# Editing a nanobody against a peptidase M60 domain-containing protein

The target was a peptidase M60 domain-containing protein, possibly just one domain of it: MNGLILHEVGHAYQAEFGVLHRNITVPADYYLWKLFIEGVAMVFEQETVGKTDYYHQDKNGWKTWCEENLHFIATSFEADRHIMTKESQRYFGDLVHFDGYPDTGYYLGTRFVRFLMNTSGFDEIIHFDVETVNTYFQKYLSE

The starting nanobody, numbered sequentially along its chain, was: EVQLVESGGGLVQAGGSLRLSCVASGIISKNGLMAWYRQPPGNERDWVATIFKDMEYYADSVKGRFTVSRDNAKNTLYLQMNSLEPEDTATYYCWDMNNRIWGQGTLVTVSS

Modelled complex:
């Protein structure tokens, strides 16, 4: 699975040339951070493949559904991150589903990091702290 | 600015081997991410292999046949291609992620 390999390389790149691991104890910030780092890895995949709409998760209409429902996913995530737990979260992983679709957090994270790239370079973005990420995420939600 | 120049492409029969080189002009990161891509005739550019620090990553289609390596003293990235198949026919490109630059490519043709 070339996409999965490139995803992990994206995390390794962020760890080497930016910041991947932060000690985040507030759950809402933890899940926002997870959204961000997974979005960075997804954008890394897309830049590496050379297609800005590439998602290795795309099966059975997943990409189209996520695109059509992006606002719903984004506003739900913002609300949920303040109350969700490892057991109740429905955005990251094959075994959880948002409206019947897995990995919707990877789609949202990608679109969010693309939003960041409108004003910041990729090598700058991978240095952001969670406070900066949250500031931009609030701006993103208001789009 | 860093420039990348690929060489070593050519015509080879199926089952054969080639070694591609990508020489960087300018300073490249010793731990940086460099990669090989290929563009088959009439198709999209595909990822082939990546080297990052001491780690090597390979596309499924080339795993076990291709080896990526680098010589930091020579600012050179290599791709050793063994057991070549006609499906490996493509223009091969070198990529430097840290500098965001592509080489101009070297053509590999594998004949049956």
């Amino acid at each position: 699975m070339n996409g999965l390999i490139l995803h992990e390389v994206g995390h390794a790149y962020q760890a080497e040339f930016g910041v991947l691991h932060r000690n985040i104890t507030v759950p809402a910030d933890y899940y926002l951070w997870k959204l961000f780092i997974e979005g960075v890895a997804m954008v890394f995949e897309q830049e590496t493949v050379g297609k800005t709409d590439y998602y290795h998760q795309d099966k059975n209409g997943w990409k189209t559904w996520c695109e059509e429902n992006l606002h719903f996913i984004a506003t739900s995530f913002e609300a949920d991150r303040h109350i969700m737990t490892k057991e109740s979260q429905r955005y990251f992983g094959d075994l959880v589903h948002f409206d019947g679709y897995p990995d919707t957090g990877y789609y949202l994270g990608t679109r969010f990091v693309r939003f960041l790239m409108n004003t910041s370079g990729f090598d700058e973005i991978i240095h952001f702290d969670v406070e900066t990420v949250n500031t931009y995420f609030q701006k993103y939600l208001s789009e | 600015e860093v420039q990348l120049v690929e060489s070593g492409g050519g015509l080879v029969q199926a089952g054969g081997s080639l070694r591609l080189s990508c020489v960087a002009s300018g300073i490249i990161s010793k731990n940086g991410l460099m990669a090989w891509y290929r563009q088959p005739p009439g198709n999209e550019r595909d990822w082939v292999a990546t080297i990052f620090k001491d780690m090597e990553y390979y596309a499924d289609s080339v795993k076990g046949r291709f080896t990526v390596s680098r010589d930091n003293a020579k600012n050179t990235l290599y791709l050793q291609m063994n057991s070549l198949e006609p499906e490996d026919t493509a223009t091969y490109y070198c990529w430097d992620m840290n500098n965001r630059i592509w080489g101009q490519g070297t053509l590999v043709t594998v004949s049956s």

All structures and binding outcomes here are computed predictions, with no measurements behind them.

Design 1. Lys53Leu and Tyr57Phe changed CDR2, and Met97Phe changed CDR3. On the target, Lys53 had formed a salt bridge with Glu16, Tyr57 had touched Ile5 and Val9, and Met97 had rested against Tyr13, Phe44 and Phe122. Predicted binding stayed put, so the starting nanobody remained the working design. All three replacements kept their packing partners, but the salt bridge vanished. Either it mattered little or another edit compensated.

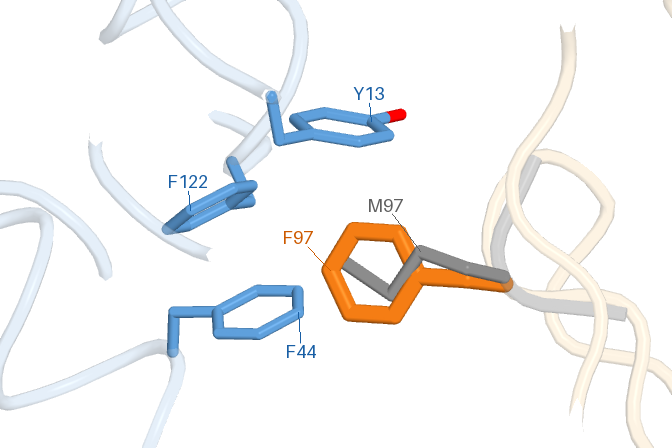
Met97Phe beside target Tyr13, Phe44 and Phe122, with the old side chain gray, the new one orange and target residues blue. Throughout, dashed lines are the polar contacts of just the one model drawn; only those that persist from model to model count as bonds in the text.

Design 2. Leu33His replaced a CDR1 residue lying against target Tyr13 and Phe44, while Asn98Tyr replaced a CDR3 residue that hydrogen-bonded to target Tyr13 and touched Phe17. The variant's predicted binding fell far short of the working design's. No reliable pose emerged. A polar histidine may have suited the aromatic patch poorly, or tyrosine may have been too bulky.

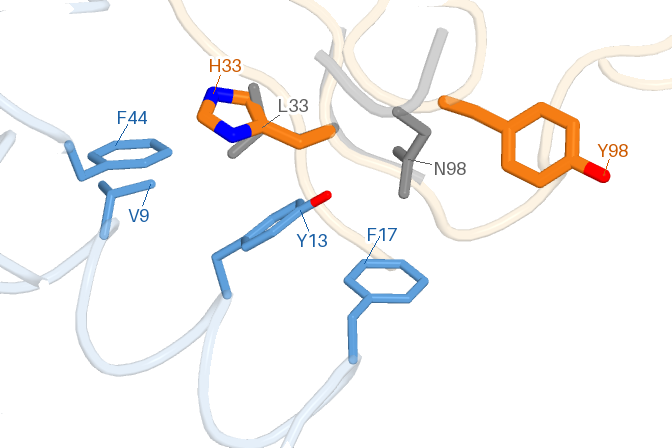
Leu33His and Asn98Tyr overlaid on the earlier pose, with target Val9, Tyr13, Phe17 and Phe44.

Design 3. Tyr57Ile, Tyr58Asn and Asn98Met came together. Tyr57 had contacted target Ile5 and Val9, Tyr58 had grazed Ile5, and Asn98 had met Tyr13 and Phe17. The trio was predicted to favor complex formation and became the working design. Ile57 reached target Asn2, Ile5, Leu6 and Val9, and Asn58 made a backbone hydrogen bond to Asn2, while Met98 found no consistent partner. The binder's Phe52 and Met55 picked up target Val9, although its Tyr37 stopped packing against Thr48. Smaller residues may have let CDR2 settle against this helical surface, but no single edit could take the credit.

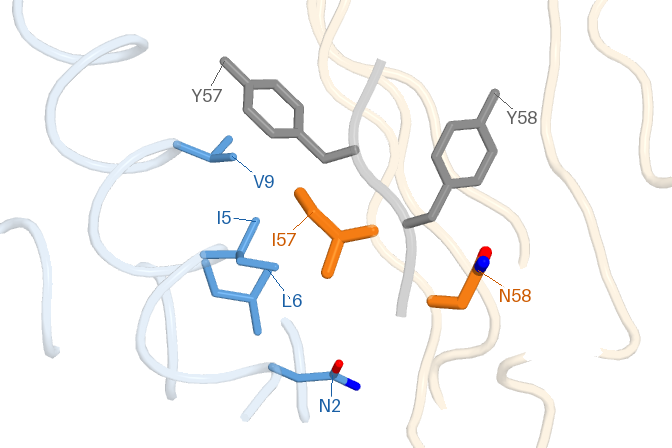
Tyr57Ile and Tyr58Asn with target Asn2, Ile5, Leu6 and Val9.

Design 4. Arg100Lys altered a CDR3 residue that had first paired with target Glu47 and now formed a salt bridge with Asp123. Predicted binding went up, and the edit was carried forward. Lysine kept the positive charge and the same bridge, so the contacts did not explain the gain.

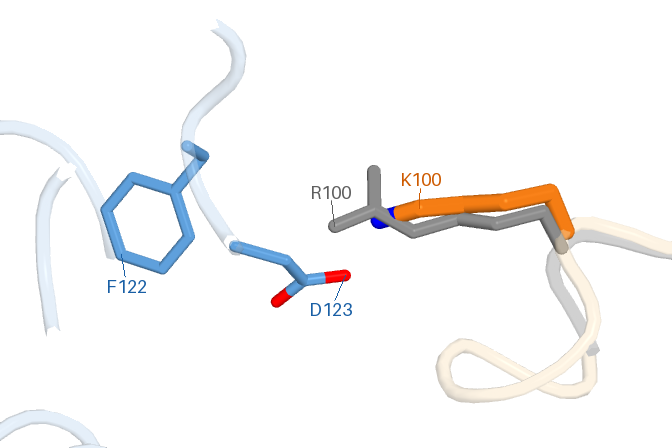
Arg100Lys with target Phe122 and Asp123.

Design 5. Met97Pro replaced the side chain nestled against target Tyr13, Phe44 and Phe122. In the prediction, this variant badly underperformed the working design. It had no dependable pose. Proline probably lacked the reach to cover those rings, and its constrained backbone may have distorted CDR3.

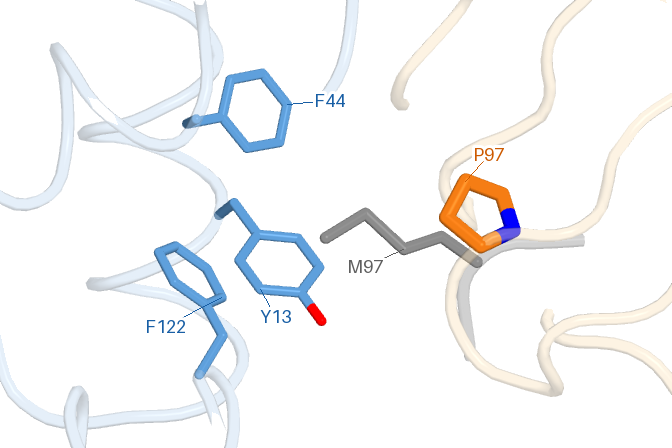
Met97Pro with target Tyr13, Phe44 and Phe122.

Design 6. Leu33Met was paired with Thr50Ser in CDR2. Leu33 had touched target Tyr13 and Phe44, whereas Thr50 had only brushed Thr48. The pair was predicted to disfavor complex formation and was dropped. Met33 held Phe44 but lost Tyr13, and Ser50 stayed marginal. Branched leucine may have fitted better, though the serine could also have contributed.

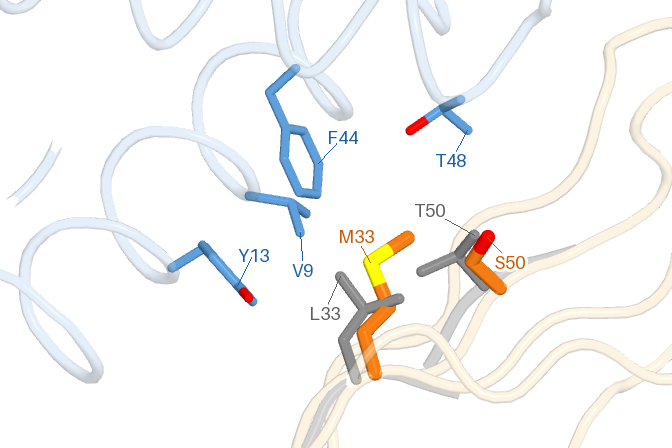
Leu33Met and Thr50Ser with target Val9, Tyr13, Phe44 and Thr48.

Design 7. Asn31Tyr enlarged a CDR1 residue that skimmed target Glu16 and Phe17, and Lys100Arg changed the partner of target Asp123. Predicted binding dropped sharply, leaving the working design unchanged. The model found no convincing pose. Design 3 differed only in having Asn31, which pointed to the tyrosine, perhaps too large for the rim of the interface.

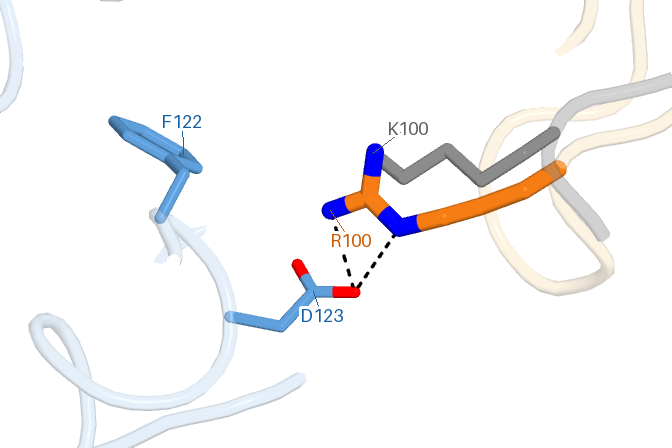
Lys100Arg with target Phe122 and Asp123.

Design 8. Met55Gln in CDR2 joined Met97Leu and Lys100Arg. On the target, Met55 had touched Val9, Met97 the three aromatic rings, and Lys100 Asp123. The variant's computed binding trailed the working design's by a wide margin. Its placement was uncertain. Both methionines had covered nonpolar surface, so a polar glutamine or a shorter leucine could have been responsible.

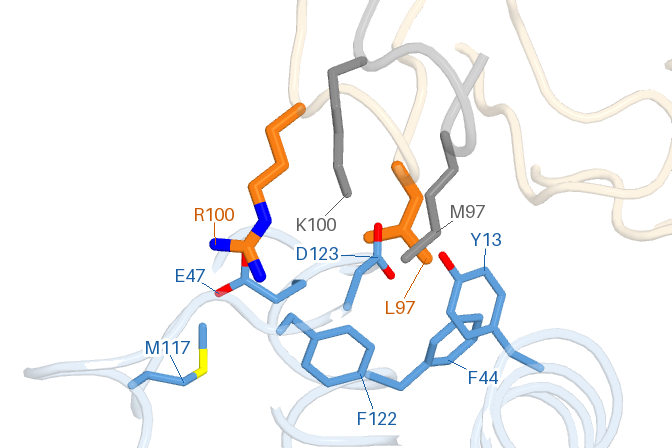
Met97Leu and Lys100Arg with target Tyr13, Phe44, Glu47, Met117, Phe122 and Asp123.

Design 9. Gly32Ser in CDR1 came with Phe52Leu and Asn58Tyr in CDR2. Gly32 had lightly touched target Phe17, Phe52 had spanned Val9, Ala12, Tyr13, Glu16 and Phe17, and Asn58 had bonded to Asn2. The set was predicted to strongly disfavor the complex and was discarded. No trustworthy pose remained. Losing the broad phenyl ring was a plausible cause, but the edits could not be separated.

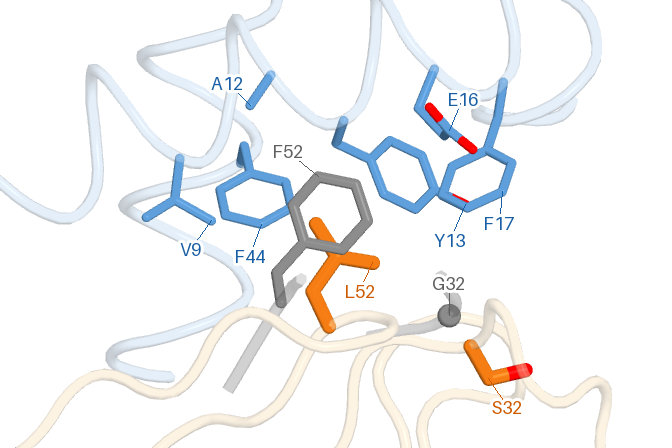
Phe52Leu and Gly32Ser with target Val9, Ala12, Tyr13, Glu16, Phe17 and Phe44.

Design 10. Met97Leu was tried alone, at the position touching target Tyr13, Phe44 and Phe122. Predicted binding went down steeply, so methionine stayed. Leu97 retained only Tyr13. Since phenylalanine had kept all three contacts in design 1, this site seemed to need reach as well as hydrophobicity. This edit alone might have accounted for design 8.

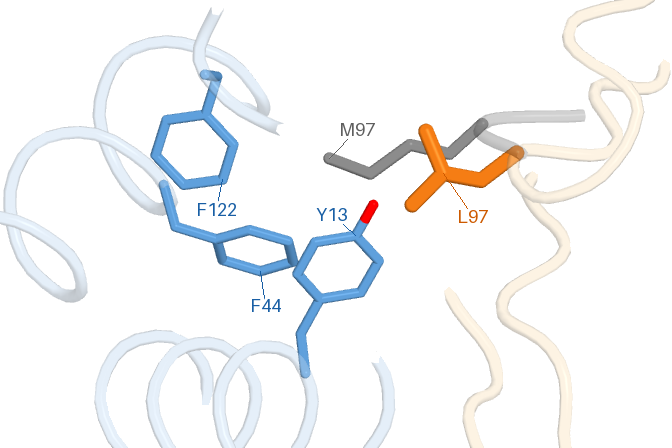
Met97Leu with target Tyr13, Phe44 and Phe122.

Design 11. Ile57Val trimmed a residue lying against target Asn2, Ile5 and Leu6, and Lys100Arg again changed the partner of target Asp123. The variant outperformed the working design in predicted binding and replaced it. Both positions kept their contacts, and the binder's Met55 gained target Glu8. Only Val57 distinguished this sequence from design 3, suggesting that one fewer carbon let CDR2 sit more snugly.

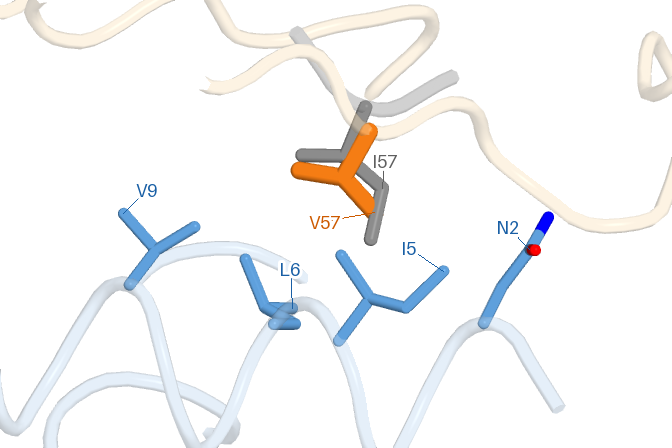
Ile57Val with target Asn2, Ile5, Leu6 and Val9.

Design 12. Thr50Ser, Phe52Trp and Arg100Ser were combined. Thr50 had grazed target Thr48, Phe52 had covered the helical face from Val9 to Phe17, and Arg100 had paired with Asp123. The edits were predicted to work heavily against complex formation, and none was kept. The pose was unresolved. Tryptophan may have crowded the helix, and Ser100 could not form a salt bridge.

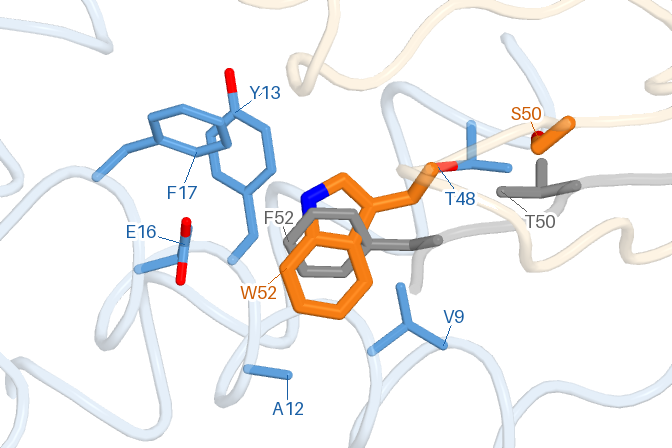
Phe52Trp and Thr50Ser with target Val9, Ala12, Tyr13, Glu16, Phe17 and Thr48.

Design 13. Met55Val shortened a side chain resting on target Glu8 and Val9. Predicted binding went down, and the working design stood. Val55 made only glancing contact with target Ile5 and Val9. Although the binder's Leu33 regained target Tyr13 and its Met97 regained Phe122, that apparently did not offset the loss of methionine's length.

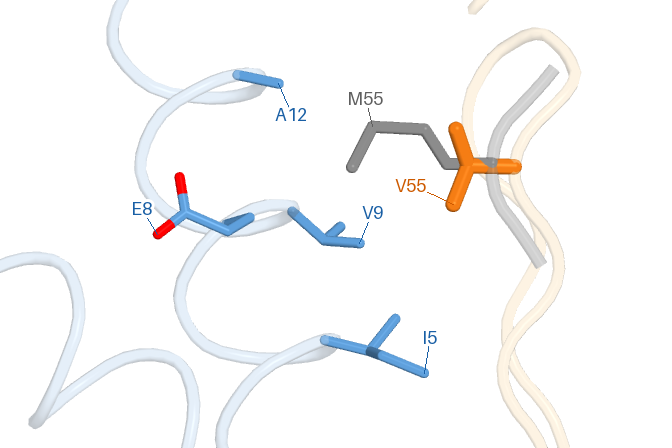
Met55Val with target Ile5, Glu8, Val9 and Ala12.

Design 14. Lys53Arg, Val57Phe and Asn58Tyr all changed CDR2. Lys53 had paired with target Glu16, Val57 had touched Asn2, Ile5 and Leu6, and Asn58 had bonded to Asn2. The variant's modelled binding fell far below the working design's. No credible pose was found. Rings at 57 and 58 had been accommodated in design 1, so they may have conflicted with later edits, or Arg53 may have been responsible.

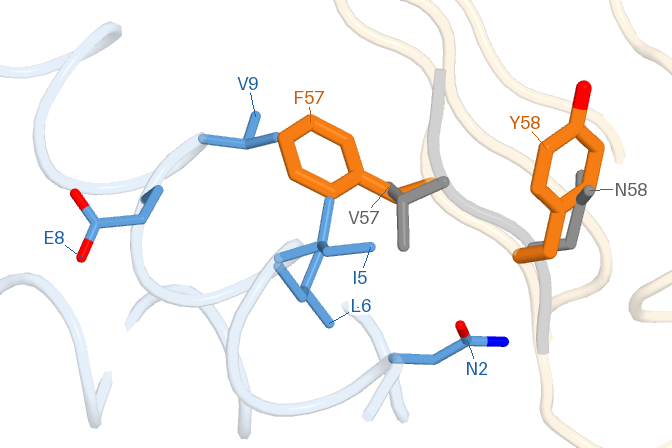
Val57Phe and Asn58Tyr overlaid on the earlier pose, with target Asn2, Ile5, Leu6, Glu8 and Val9.

Design 15. Thr50Gln lengthened the residue beside target Thr48, and Val57Ile enlarged the one against target Asn2, Ile5 and Leu6. The pair was predicted to strongly disfavor the complex and was set aside. The binder could not be placed with confidence. Only Gln50 separated it from design 3, suggesting little room for a long polar side chain there.

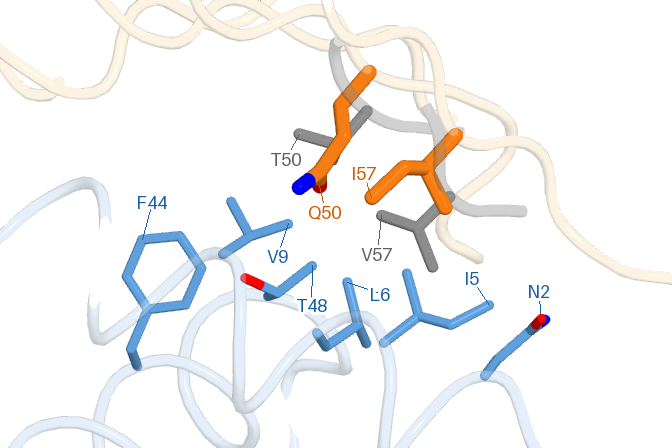
Val57Ile and Thr50Gln with target Asn2, Ile5, Leu6, Val9, Phe44 and Thr48.

Design 11 was the best overall, carrying Tyr57Val, Tyr58Asn and Asn98Met, the last now touching target Phe17. Its predicted binding was far better than the starting nanobody's, though its modelled interface was only moderately certain.

The final sequence was: EVQLVESGGGLVQAGGSLRLSCVASGIISKNGLMAWYRQPPGNERDWVATIFKDMEVNADSVKGRFTVSRDNAKNTLYLQMNSLEPEDTATYYCWDMMNRIWGQGTLVTVSS

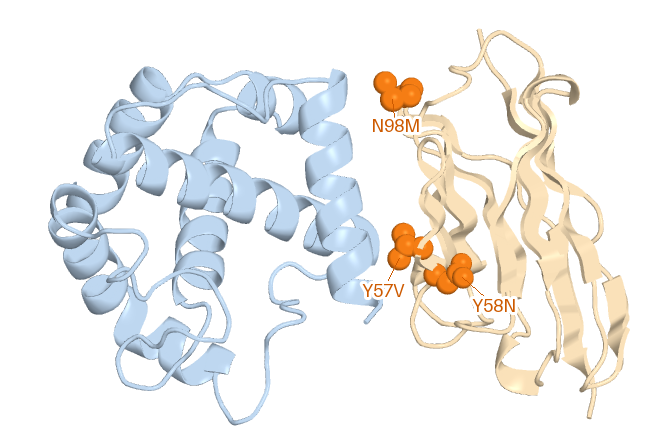
The final complex, with the target pale blue, the binder pale orange and side chains that differ from the start as orange spheres.

The predictions favored nonpolar side chains sized to fit the target's helices. On the binder, that meant compact Val57 against target Asn2, Ile5 and Leu6, long Met55 over Glu8 and Val9, and Met97 reaching Tyr13 and Phe44. The binder's Phe52 covered target Val9 through Phe17 and its Leu33 met Phe44, though neither was edited alone. Its framework residues Trp47 and Tyr37 added contacts around target Thr48.

Polar contacts completed the favored interface: binder Asn58 and Asp60 with target Asn2, binder Lys53 with Glu16, and lysine or arginine at binder position 100 with Asp123. The predictions argued against shortening the binder's Met55 or Met97, and against tyrosine at 31 or glutamine at 50, where the original residues had seemed only marginally involved.